# Designing a minibinder for a plasmid stabilization protein

The target is a plasmid stabilization protein from Hyphomicrobiales.

Target sequence: MAAVVYSKRARADMLDLWLWIAEKNGPPIADTVIDRIEQRISSLERHPQMGPKRPDIARGARILVIERWLVLYTCDSDDVRIVRVIDGASDLRDIGWEE

Starting minibinder: MSSEAEEREEAIRFIIRLIRRYLRYSPDGDDDDARELLEALEEALAADRASGTPVDISQLSSSVRRKFRKFARRLARRLQHKARKIFKKALKAA

The two are predicted to dock like this:
């Protein structure tokens, strides 16, 4: 099984997303949504290449679509690195990679 | 339980969930002030359930209240910046 690691930026993305949902819908709904996203991300342990490649975004980039959210990640050997977790309506040209 | 007491309890539960998420996603996973604050709030809430008395942050120690204010300021500043950035991006896309 692959190891899944979140980058610093991806951890910030997850916290920001939780706060955004919690402000709009309340903390219990935010917990439910974030737990669901984490569960889908954890499936990359068994299927690290399930997200299609996106070399147009960055070398080695892959995207996993979870409901209306996008998970940008790389997969090298058995290492899965979550780079970003963003709103699907975001402009991908504005997304920072590896910073 | 009064309406004010219900609102205070809900605010404390919100903060507890926020601190748990913050600690889960902290880069080092180590923030002693945040952990102490979380423990103090959880203890206060548990005592409230046992006694039926609403928990009140003002009744916590001065050290805990100081950590609470410090934590709240840290997150409020970060949240404001993110909101502004998202707003600017939306304006450019329009």
């Amino acid at each position: 099984m692959a190891a899944v690691v979140y980058s610093k930026r991806a951890r910030a993305d997850m916290l920001d997303l939780w706060l955004w949902i919690a402000e709009k819908n309340g903390p219990p709904i935010a917990d439910t949504v974030i737990d669901r996203i984490e569960q889908r991300i954890s499936s990359l342990e068994r299927h690290p290449q399930m997200g299609p490649k996106r070399p147009d975004i960055a070398r080695g980039a892959r995207i996993l679509v979870i409901e209306r959210w996008l998970v940008l990640y790389t997969c090298d050997s058995d290492d899965v690195r979550i780079v970003r977790v963003i709103d699907g309506a975001s402009d991908l040209r504005d997304i920072g990679w590896e910073e | 339980m009064s309406s004010e007491a219900e609102e205070r309890e809900e605010a404390i539960r919100f903060i507890i969930r926020l601190i748990r998420r913050y600690l889960r996603y902290s880069p080092d996973g180590d923030d002693d002030d945040a952990r102490e604050l979380l423990e103090a709030l959880e203890e206060a809430l548990a005592a409230d359930r046992a006694s039926g008395t609403p928990v009140d942050i003002s009744q916590l120690s001065s050290s805990v209240r100081r950590k609470f204010r410090k934590f709240a300021r840290r997150l409020a500043r970060r949240l404001q910046h993110k909101a502004r950035k998202i707003f600017k991006k939306a304006l450019k896309a329009a």

Nothing here has been measured: both the structures and the effects on binding are computed predictions.

## Helix 1 and its neighbors

The first design combines Phe14Tyr, Arg17Met and Arg78Val. In the starting binder, our baseline, Phe14 rests on the target's Ala22 and Pro27. Arg17 lies against target Trp18, Pro27 and Pro28 and forms a salt bridge with Asp31, while Arg78, on helix 3, touches target Ala12 and pairs with Asp16. The predicted result is a loss of binding, with no reliable pose. Giving up those charge pairs may hurt, but no single mutation can be blamed.

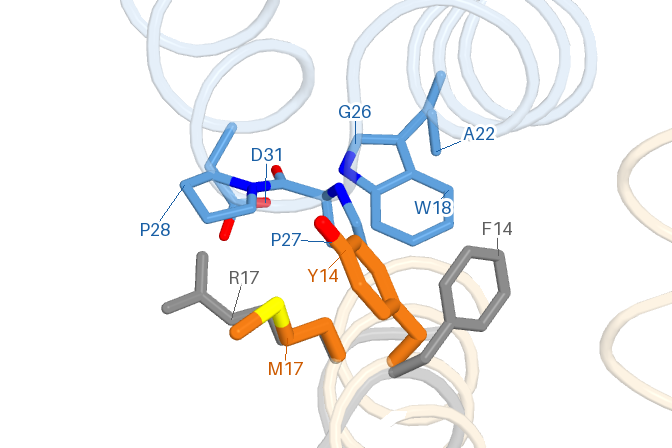
Phe14Tyr and Arg17Met overlaid on the baseline pose near target Trp18, Pro27 and Asp31, with old side chains gray, new ones orange and target residues blue. The close-ups each come from a single predicted structure, whose polar contacts are dashed; the text goes by what most predictions agree on, which may be fewer bonds.

Next come Arg21Met, Tyr22Ala and Ser26Met. Binder Arg21 touches target Trp18 and Ile34, hydrogen-bonds to the Asp31 backbone, and pairs with Asp31, Asp35 and Glu38. Tyr22 leans on target Leu15, and Ser26 grazes Arg11. With these mutations in place, the binder is predicted to match the baseline, which stays. Met21 keeps only Trp18 and Ala22 hardly reaches Leu15, but Met26 now covers that leucine and binder Tyr25 gains Ile34. New nonpolar contact may offset the lost salt bridges.

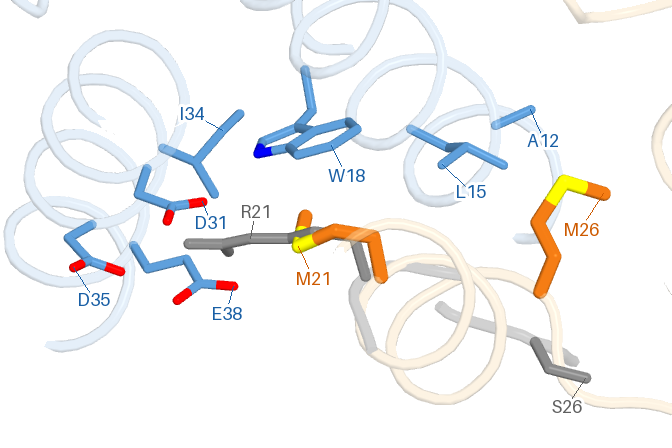
Arg21Met and Ser26Met among target Leu15, Trp18, Asp31, Asp35 and Glu38.

Arg17Ile alone replaces the binder arginine that runs past target Trp18 to Asp31. Predicted binding is weaker than for the baseline, and the model cannot place the binder with confidence. Isoleucine cannot pair with aspartate, and its branch close to the backbone may fit poorly where a flexible chain lay.

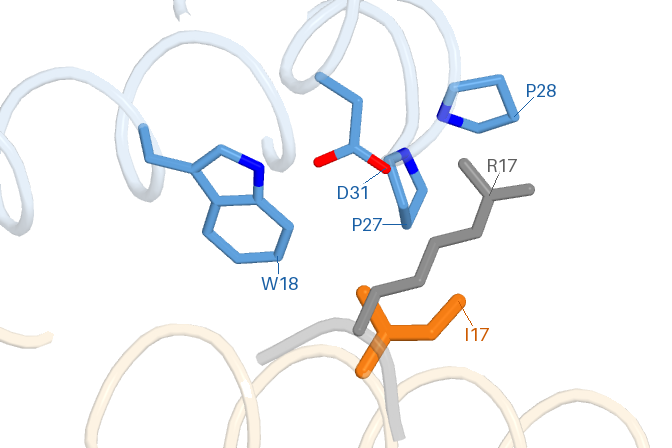
Arg17Ile beside target Trp18, Pro27, Pro28 and Asp31.

Arg21Ile, Tyr25Asn and Lys82Tyr arrive together. Binder Arg21 faces the target's acidic cluster, Tyr25 covers target Arg11, Met14 and Leu15 and both touches and hydrogen-bonds to Glu38, and Lys82 has no lasting partner. The combination is likely a major setback. No dependable pose emerges, perhaps because neighboring turns of helix 1 lose their large side chains at once.

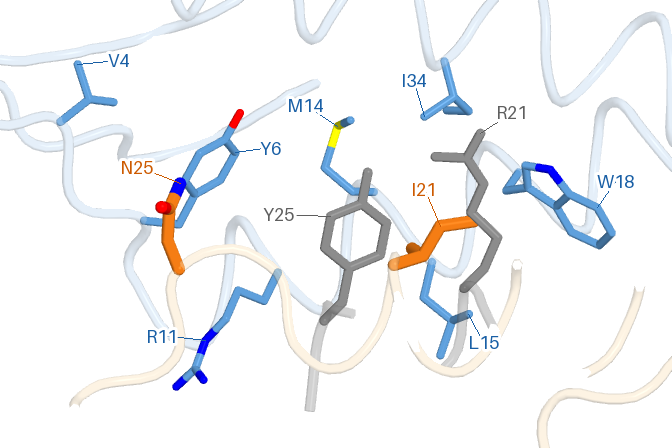
Arg21Ile and Tyr25Asn near target Arg11, Met14, Leu15, Trp18 and Ile34.

Tyr25Leu changes only the binder tyrosine that spans target Arg11, Met14, Leu15 and Glu38. This variant is likely to bind about as well as the baseline, and it is not adopted. Leu25 lets go of Glu38, keeps the other contacts and adds a backbone hydrogen bond with Arg11. Covering the nonpolar patch seems to matter more than the tyrosine hydroxyl.

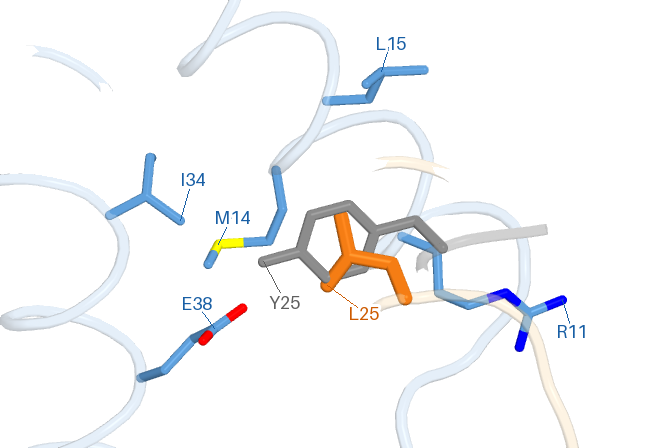
Tyr25Leu facing target Arg11, Met14, Leu15 and Glu38.

Phe14Gln swaps out the binder ring that sits on target Ala22 and Pro27. The predicted strength of binding shrinks, and the pose becomes uncertain. Alanine and proline side chains offer an amide no hydrogen bonds, so a nonpolar ring probably suits them better.

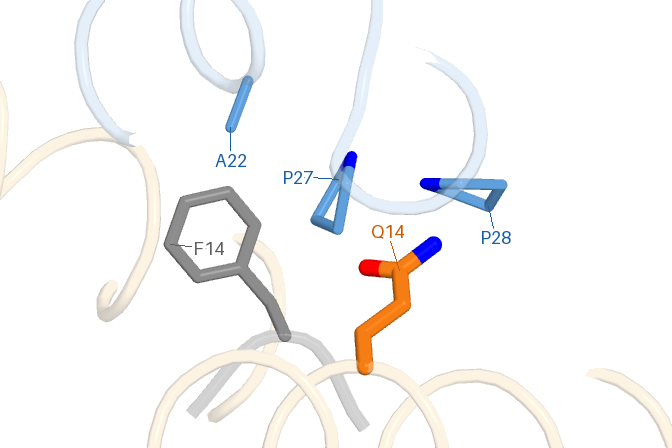
Phe14Gln next to target Ala22, Pro27 and Pro28.

Leu18Asp alters the binder leucine nestled against target Trp18 and Leu19. The computed result is a loss relative to the baseline, with no trustworthy complex. Burying a carboxylate against those greasy side chains would strip away its water and give little back.

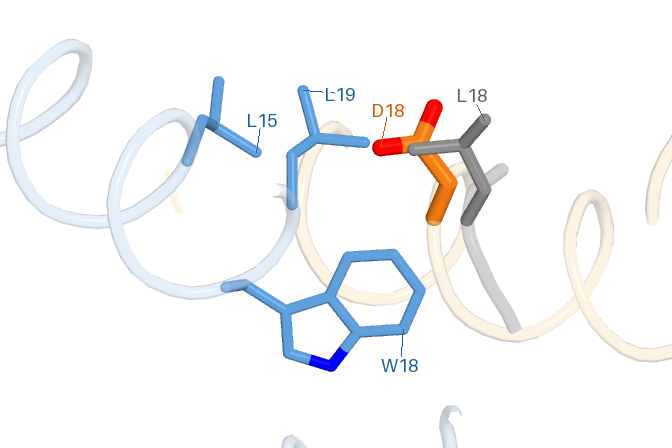
Leu18Asp opposite target Leu15, Trp18 and Leu19.

## Both ends of the helix 1 face, and helix 4

Phe14Glu, Tyr25Asn and Lys82Arg make up the next design. Binder Phe14 covers target Ala22 and Pro27, Tyr25 covers the patch around target Met14, and Lys82 on helix 4 holds nothing steadily. The binder is predicted to underperform the baseline badly, and it finds no settled position. Putting polar groups in place of both rings plausibly loosens both ends of the face, though the effects cannot be separated.

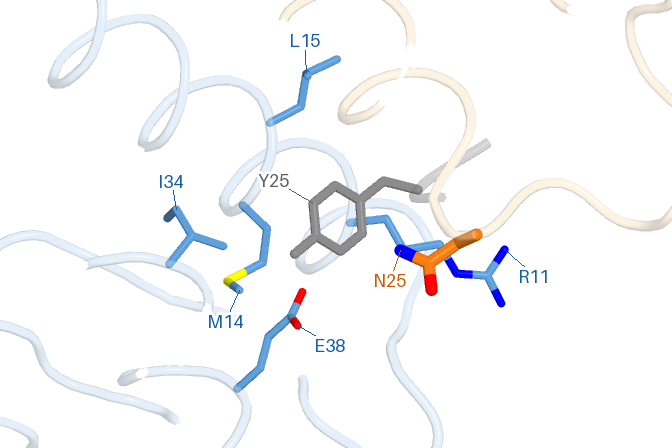
Tyr25Asn overlaid on the baseline pose near target Arg11, Met14, Leu15 and Glu38.

Another design joins Arg17Gly, Tyr25Leu and Lys82Arg. Here binder Arg17 starts out on target Trp18, Pro27, Pro28 and Asp31, Tyr25 on Arg11, Met14, Leu15 and Glu38, and Lys82 without a partner. Predicted binding is stronger, and all three mutations enter the baseline.

Gly17 only brushes Trp18, and Leu25 sits as it did alone. Arg82 forms a salt bridge with target Asp16, and binder Leu18 picks up Leu15. Since Tyr25Leu alone was neutral, the gain presumably involves the other mutations or the combination. The salt bridge from position 17 is evidently dispensable here, so fit may better explain the isoleucine result.

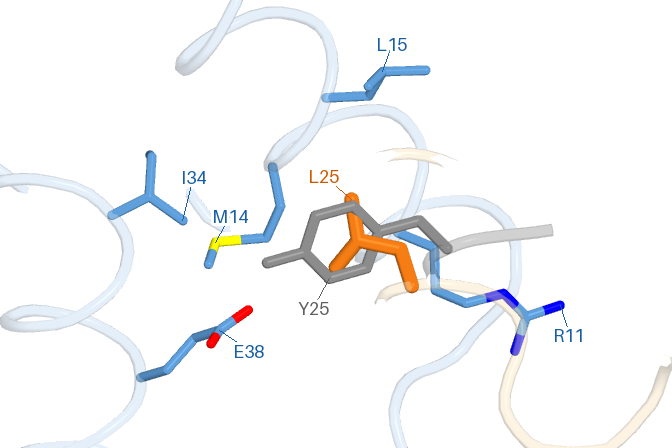
Tyr25Leu against target Arg11, Met14 and Leu15, with Ile34 and Glu38 nearby.

## Around the target's Trp18 and Glu38

Arg24Met replaces the binder arginine that pairs with target Glu38. It is likely a setback. Met24 makes no stable contact, and although binder Arg82 gains target Trp20, that apparently does not compensate. The glutamate seems to favor a polar partner at this position.

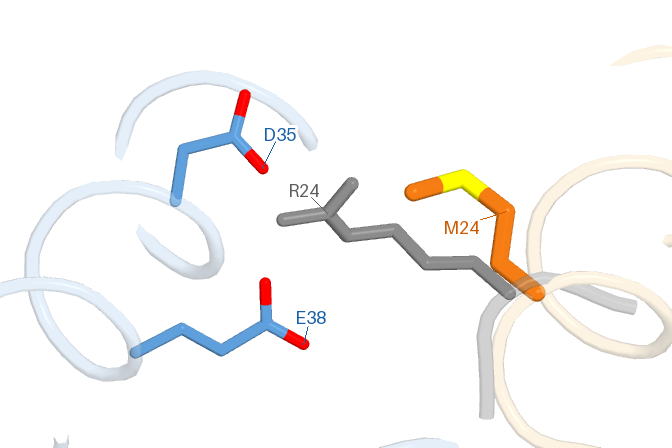
Arg24Met near target Asp35 and Glu38.

Leu18Ile reshapes the binder side chain that now touches target Leu15, Trp18 and Leu19. The variant is likely to bind far less avidly than the baseline. Ile18 keeps Trp18 and Leu19, and binder Ala83 gains Leu19, but both Ile18 and Leu25 lose target Leu15. Hydrophobicity alone seems insufficient: moving the branch toward the backbone may disturb how the helix seats.

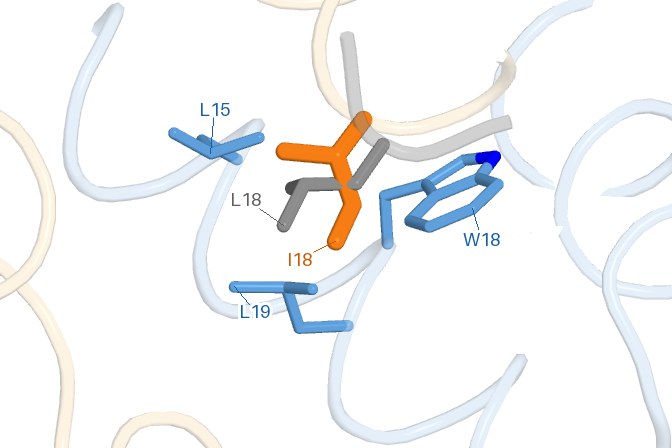
Leu18Ile against target Leu15, Trp18 and Leu19.

Gly17Ser, Leu18Glu and Leu25Lys are tested together. Binder Gly17 skims target Trp18, Leu18 sits on Leu15, Trp18 and Leu19, and Leu25 lies on Arg11, Met14 and Leu15. Modelled binding strength drops sharply, leaving no credible pose. Charges on nonpolar surface are a plausible cause, in line with Leu18Asp, and Lys25 could also be repelled by target Arg11.

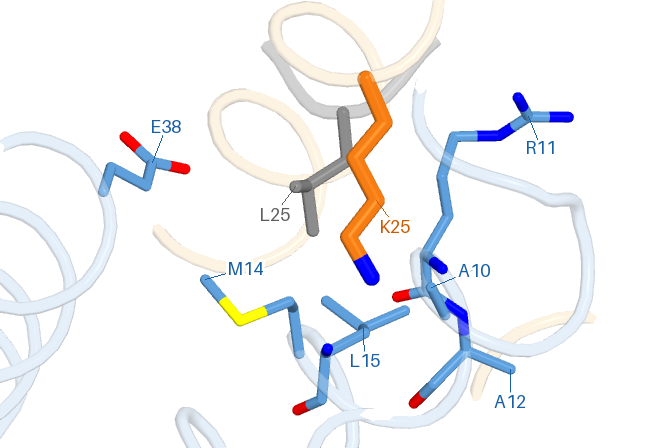
Leu25Lys overlaid on the baseline pose near target Arg11, Met14, Leu15 and Glu38.

Phe14His changes the binder ring that, in this baseline, contacts target Trp18, Leu19, Ala22 and Pro27. The prediction is a large loss of binding, with the binder's placement unresolved. Histidine is aromatic but smaller and more polar, so this result, like the glutamine one, suggests a need for a broad nonpolar face.

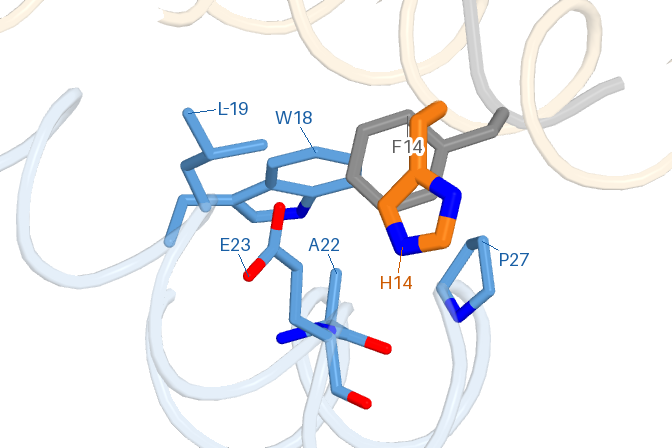
Phe14His among target Trp18, Leu19, Ala22 and Pro27.

Arg21Lys keeps the charge of the binder residue that lies along target Leu15, Trp18 and Ile34 and pairs with Asp31, Asp35 and Glu38. The binder is predicted to fall far short of the baseline. Lys21 retains everything except Glu38. Arginine's wide guanidinium group may span the acids better, but the earlier Met21 design shed all these salt bridges and held level, albeit with other mutations. The contacts do not fully explain so large a drop.

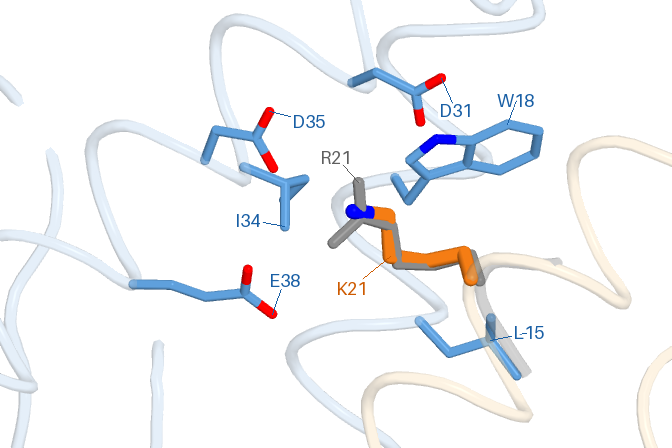
Arg21Lys beside target Trp18, Asp31, Asp35 and Glu38.

Gly17Tyr adds a ring where the binder only just meets target Trp18. Binding is expected to be much weaker than for the baseline, and no convincing pose is found. Together with the isoleucine result, this suggests a tight spot that accepts glycine or a pliable arginine more readily than rigid bulk.

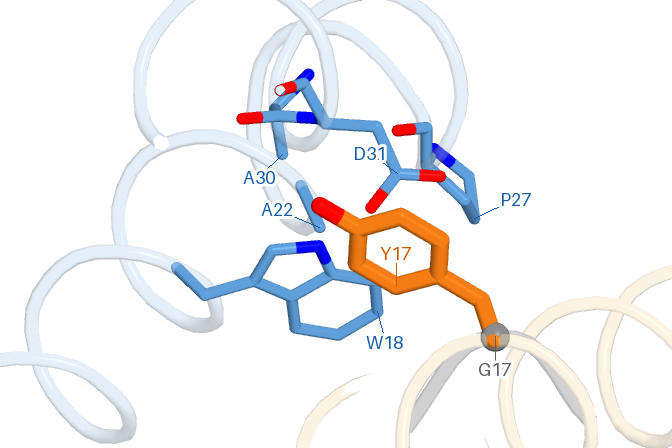
Gly17Tyr overlaid on the baseline pose near target Trp18, Pro27, Ala30 and Asp31.

Arg24His returns to the binder's salt bridge with target Glu38. It is likely an improvement, and it becomes the baseline. His24 hydrogen-bonds to Glu38, while binder Leu18 slips off target Leu19. Unlike methionine, histidine keeps a polar link, and its shorter side chain may cost less to hold still than arginine's. The contacts alone show no clear reason for the gain.

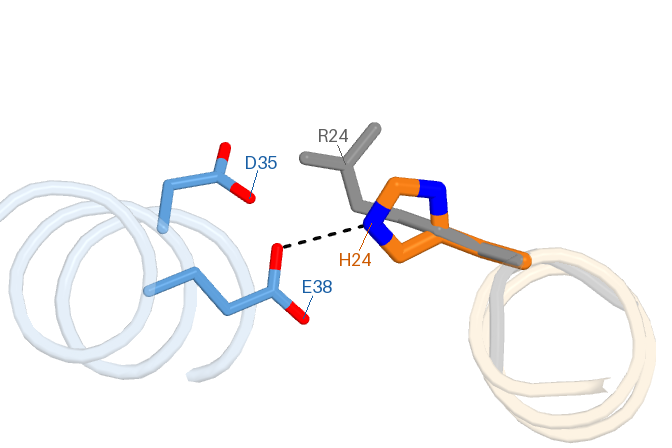
Arg24His near target Asp35 and Glu38.

## The loop after helix 1, and helix 3

Phe14Tyr, Pro27Trp and Leu75Ile form the next design. Binder Phe14 currently touches target Trp18, Leu19, Ala22, Glu23 and Pro27. The binder's own Pro27 grazes target Arg11, and Leu75 grazes Leu15. This variant is likely to bind much less avidly than the baseline.

Tyr14 hydrogen-bonds to the backbone of Ala22 and Glu23 but leaves Trp18 and Leu19. Trp27 reaches target Tyr6 and Arg11, Ile75 loses touch, and binder Leu18 regains Leu19. Binder Leu79 and Arg82 both release target Asp16. The new contacts may come at the price of a shifted interface, though which mutation drives that is unclear.

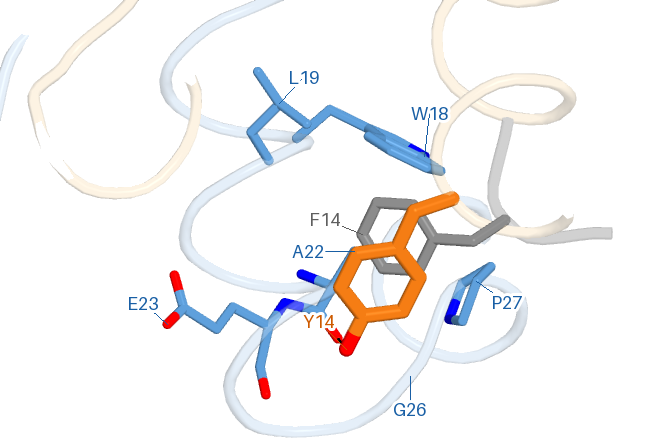
Phe14Tyr among target Trp18, Leu19, Ala22, Glu23 and Pro27.

Leu25Tyr, Pro27Gly and Ala44Glu follow. Binder Leu25 rests on target Met14 and Leu15, Pro27 lightly meets Arg11, and Ala44 on helix 2 has no steady contact. Predicted binding strength shrinks. Tyr25 keeps Met14 and hydrogen-bonds with Glu38 and, through backbone, Arg11, while Gly27 and Glu44 hold nothing. Despite some gains elsewhere, binder positions 18, 25 and 79 all lose target Leu15. Tyrosine and leucine were equivalent earlier, so a more flexible loop or the new charge may contribute.

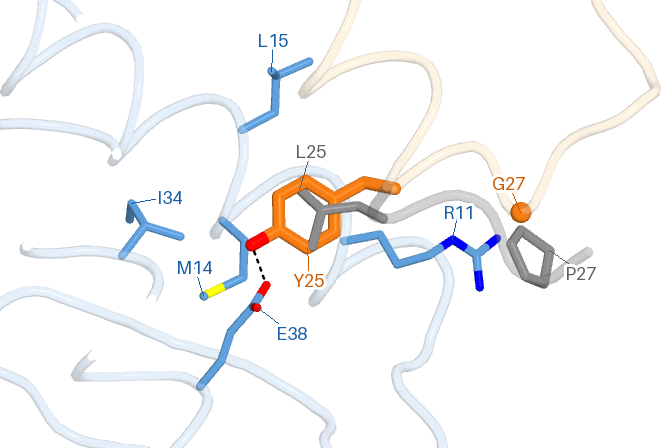
Leu25Tyr and Pro27Gly near target Arg11, Met14, Leu15 and Glu38.

Leu75Met changes the helix 3 residue of the binder that scarcely reaches target Leu15. The predicted result is a gain over the baseline, and the mutation is kept. Met75 settles onto Leu15, probably because its longer, unbranched chain can close the gap. Binder Leu18 regains target Leu19, and Arg82 meets Glu23 with a backbone hydrogen bond. Meanwhile binder Phe14 gives up Trp18 and Glu23, and Leu79 leaves Leu15.

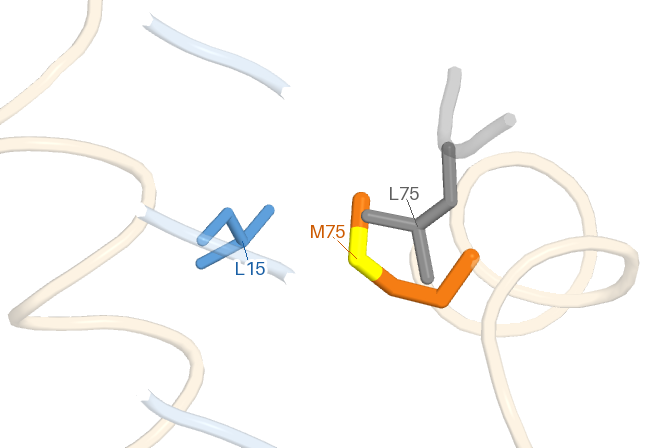
Leu75Met beside target Leu15, with the old binder laid onto the new pose.

## The whole interface

That design is the best overall. It carries Arg17Gly, Arg24His, Tyr25Leu, Leu75Met and Lys82Arg, has a confidently modelled interface, and is predicted to bind far better than the starting binder.

Final sequence: MSSEAEEREEAIRFIIGLIRRYLHLSPDGDDDDARELLEALEEALAADRASGTPVDISQLSSSVRRKFRKFARRMARRLQHRARKIFKKALKAA

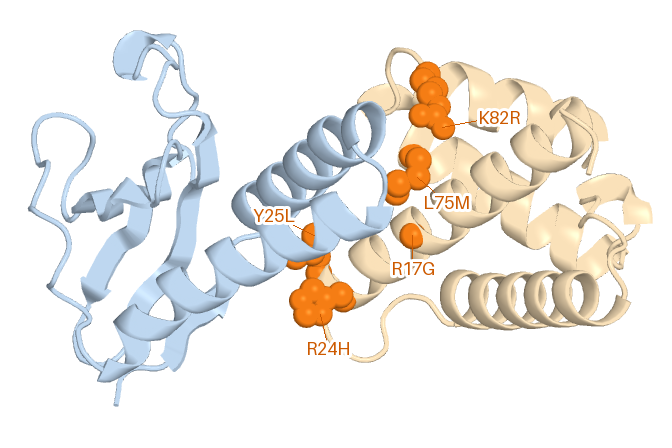
The final complex, with the target pale blue, the binder pale orange and side chains that differ from the start as orange spheres.

The predictions favor a close nonpolar fit over the target's Leu15, Trp18 and Leu19. Binder Leu18 sits at the center, with Tyr22, Leu25, Met75 and Arg78 gathered around target Leu15 and Leu79 on Leu19. Phenylalanine is favored at binder position 14, over target Ala22 and Pro27. Position 25 accepts leucine or tyrosine, and position 75 benefits from methionine's reach.

Around that core, the predictions favor polar partners for the target's acids: binder Arg21 for Asp31, Asp35 and Glu38, His24 for Glu38, and Arg78 for Asp16. Binder Arg82 ends up against target Glu23, although neither it nor Gly17 is tested alone.

The changes to avoid, by these predictions, are polar residues at binder position 14, charge at 18, branched or ring-shaped bulk at 17, and a nonpolar side chain at 24. Even conservative swaps call for care, since isoleucine at 18 and lysine at 21 each bring a large predicted loss.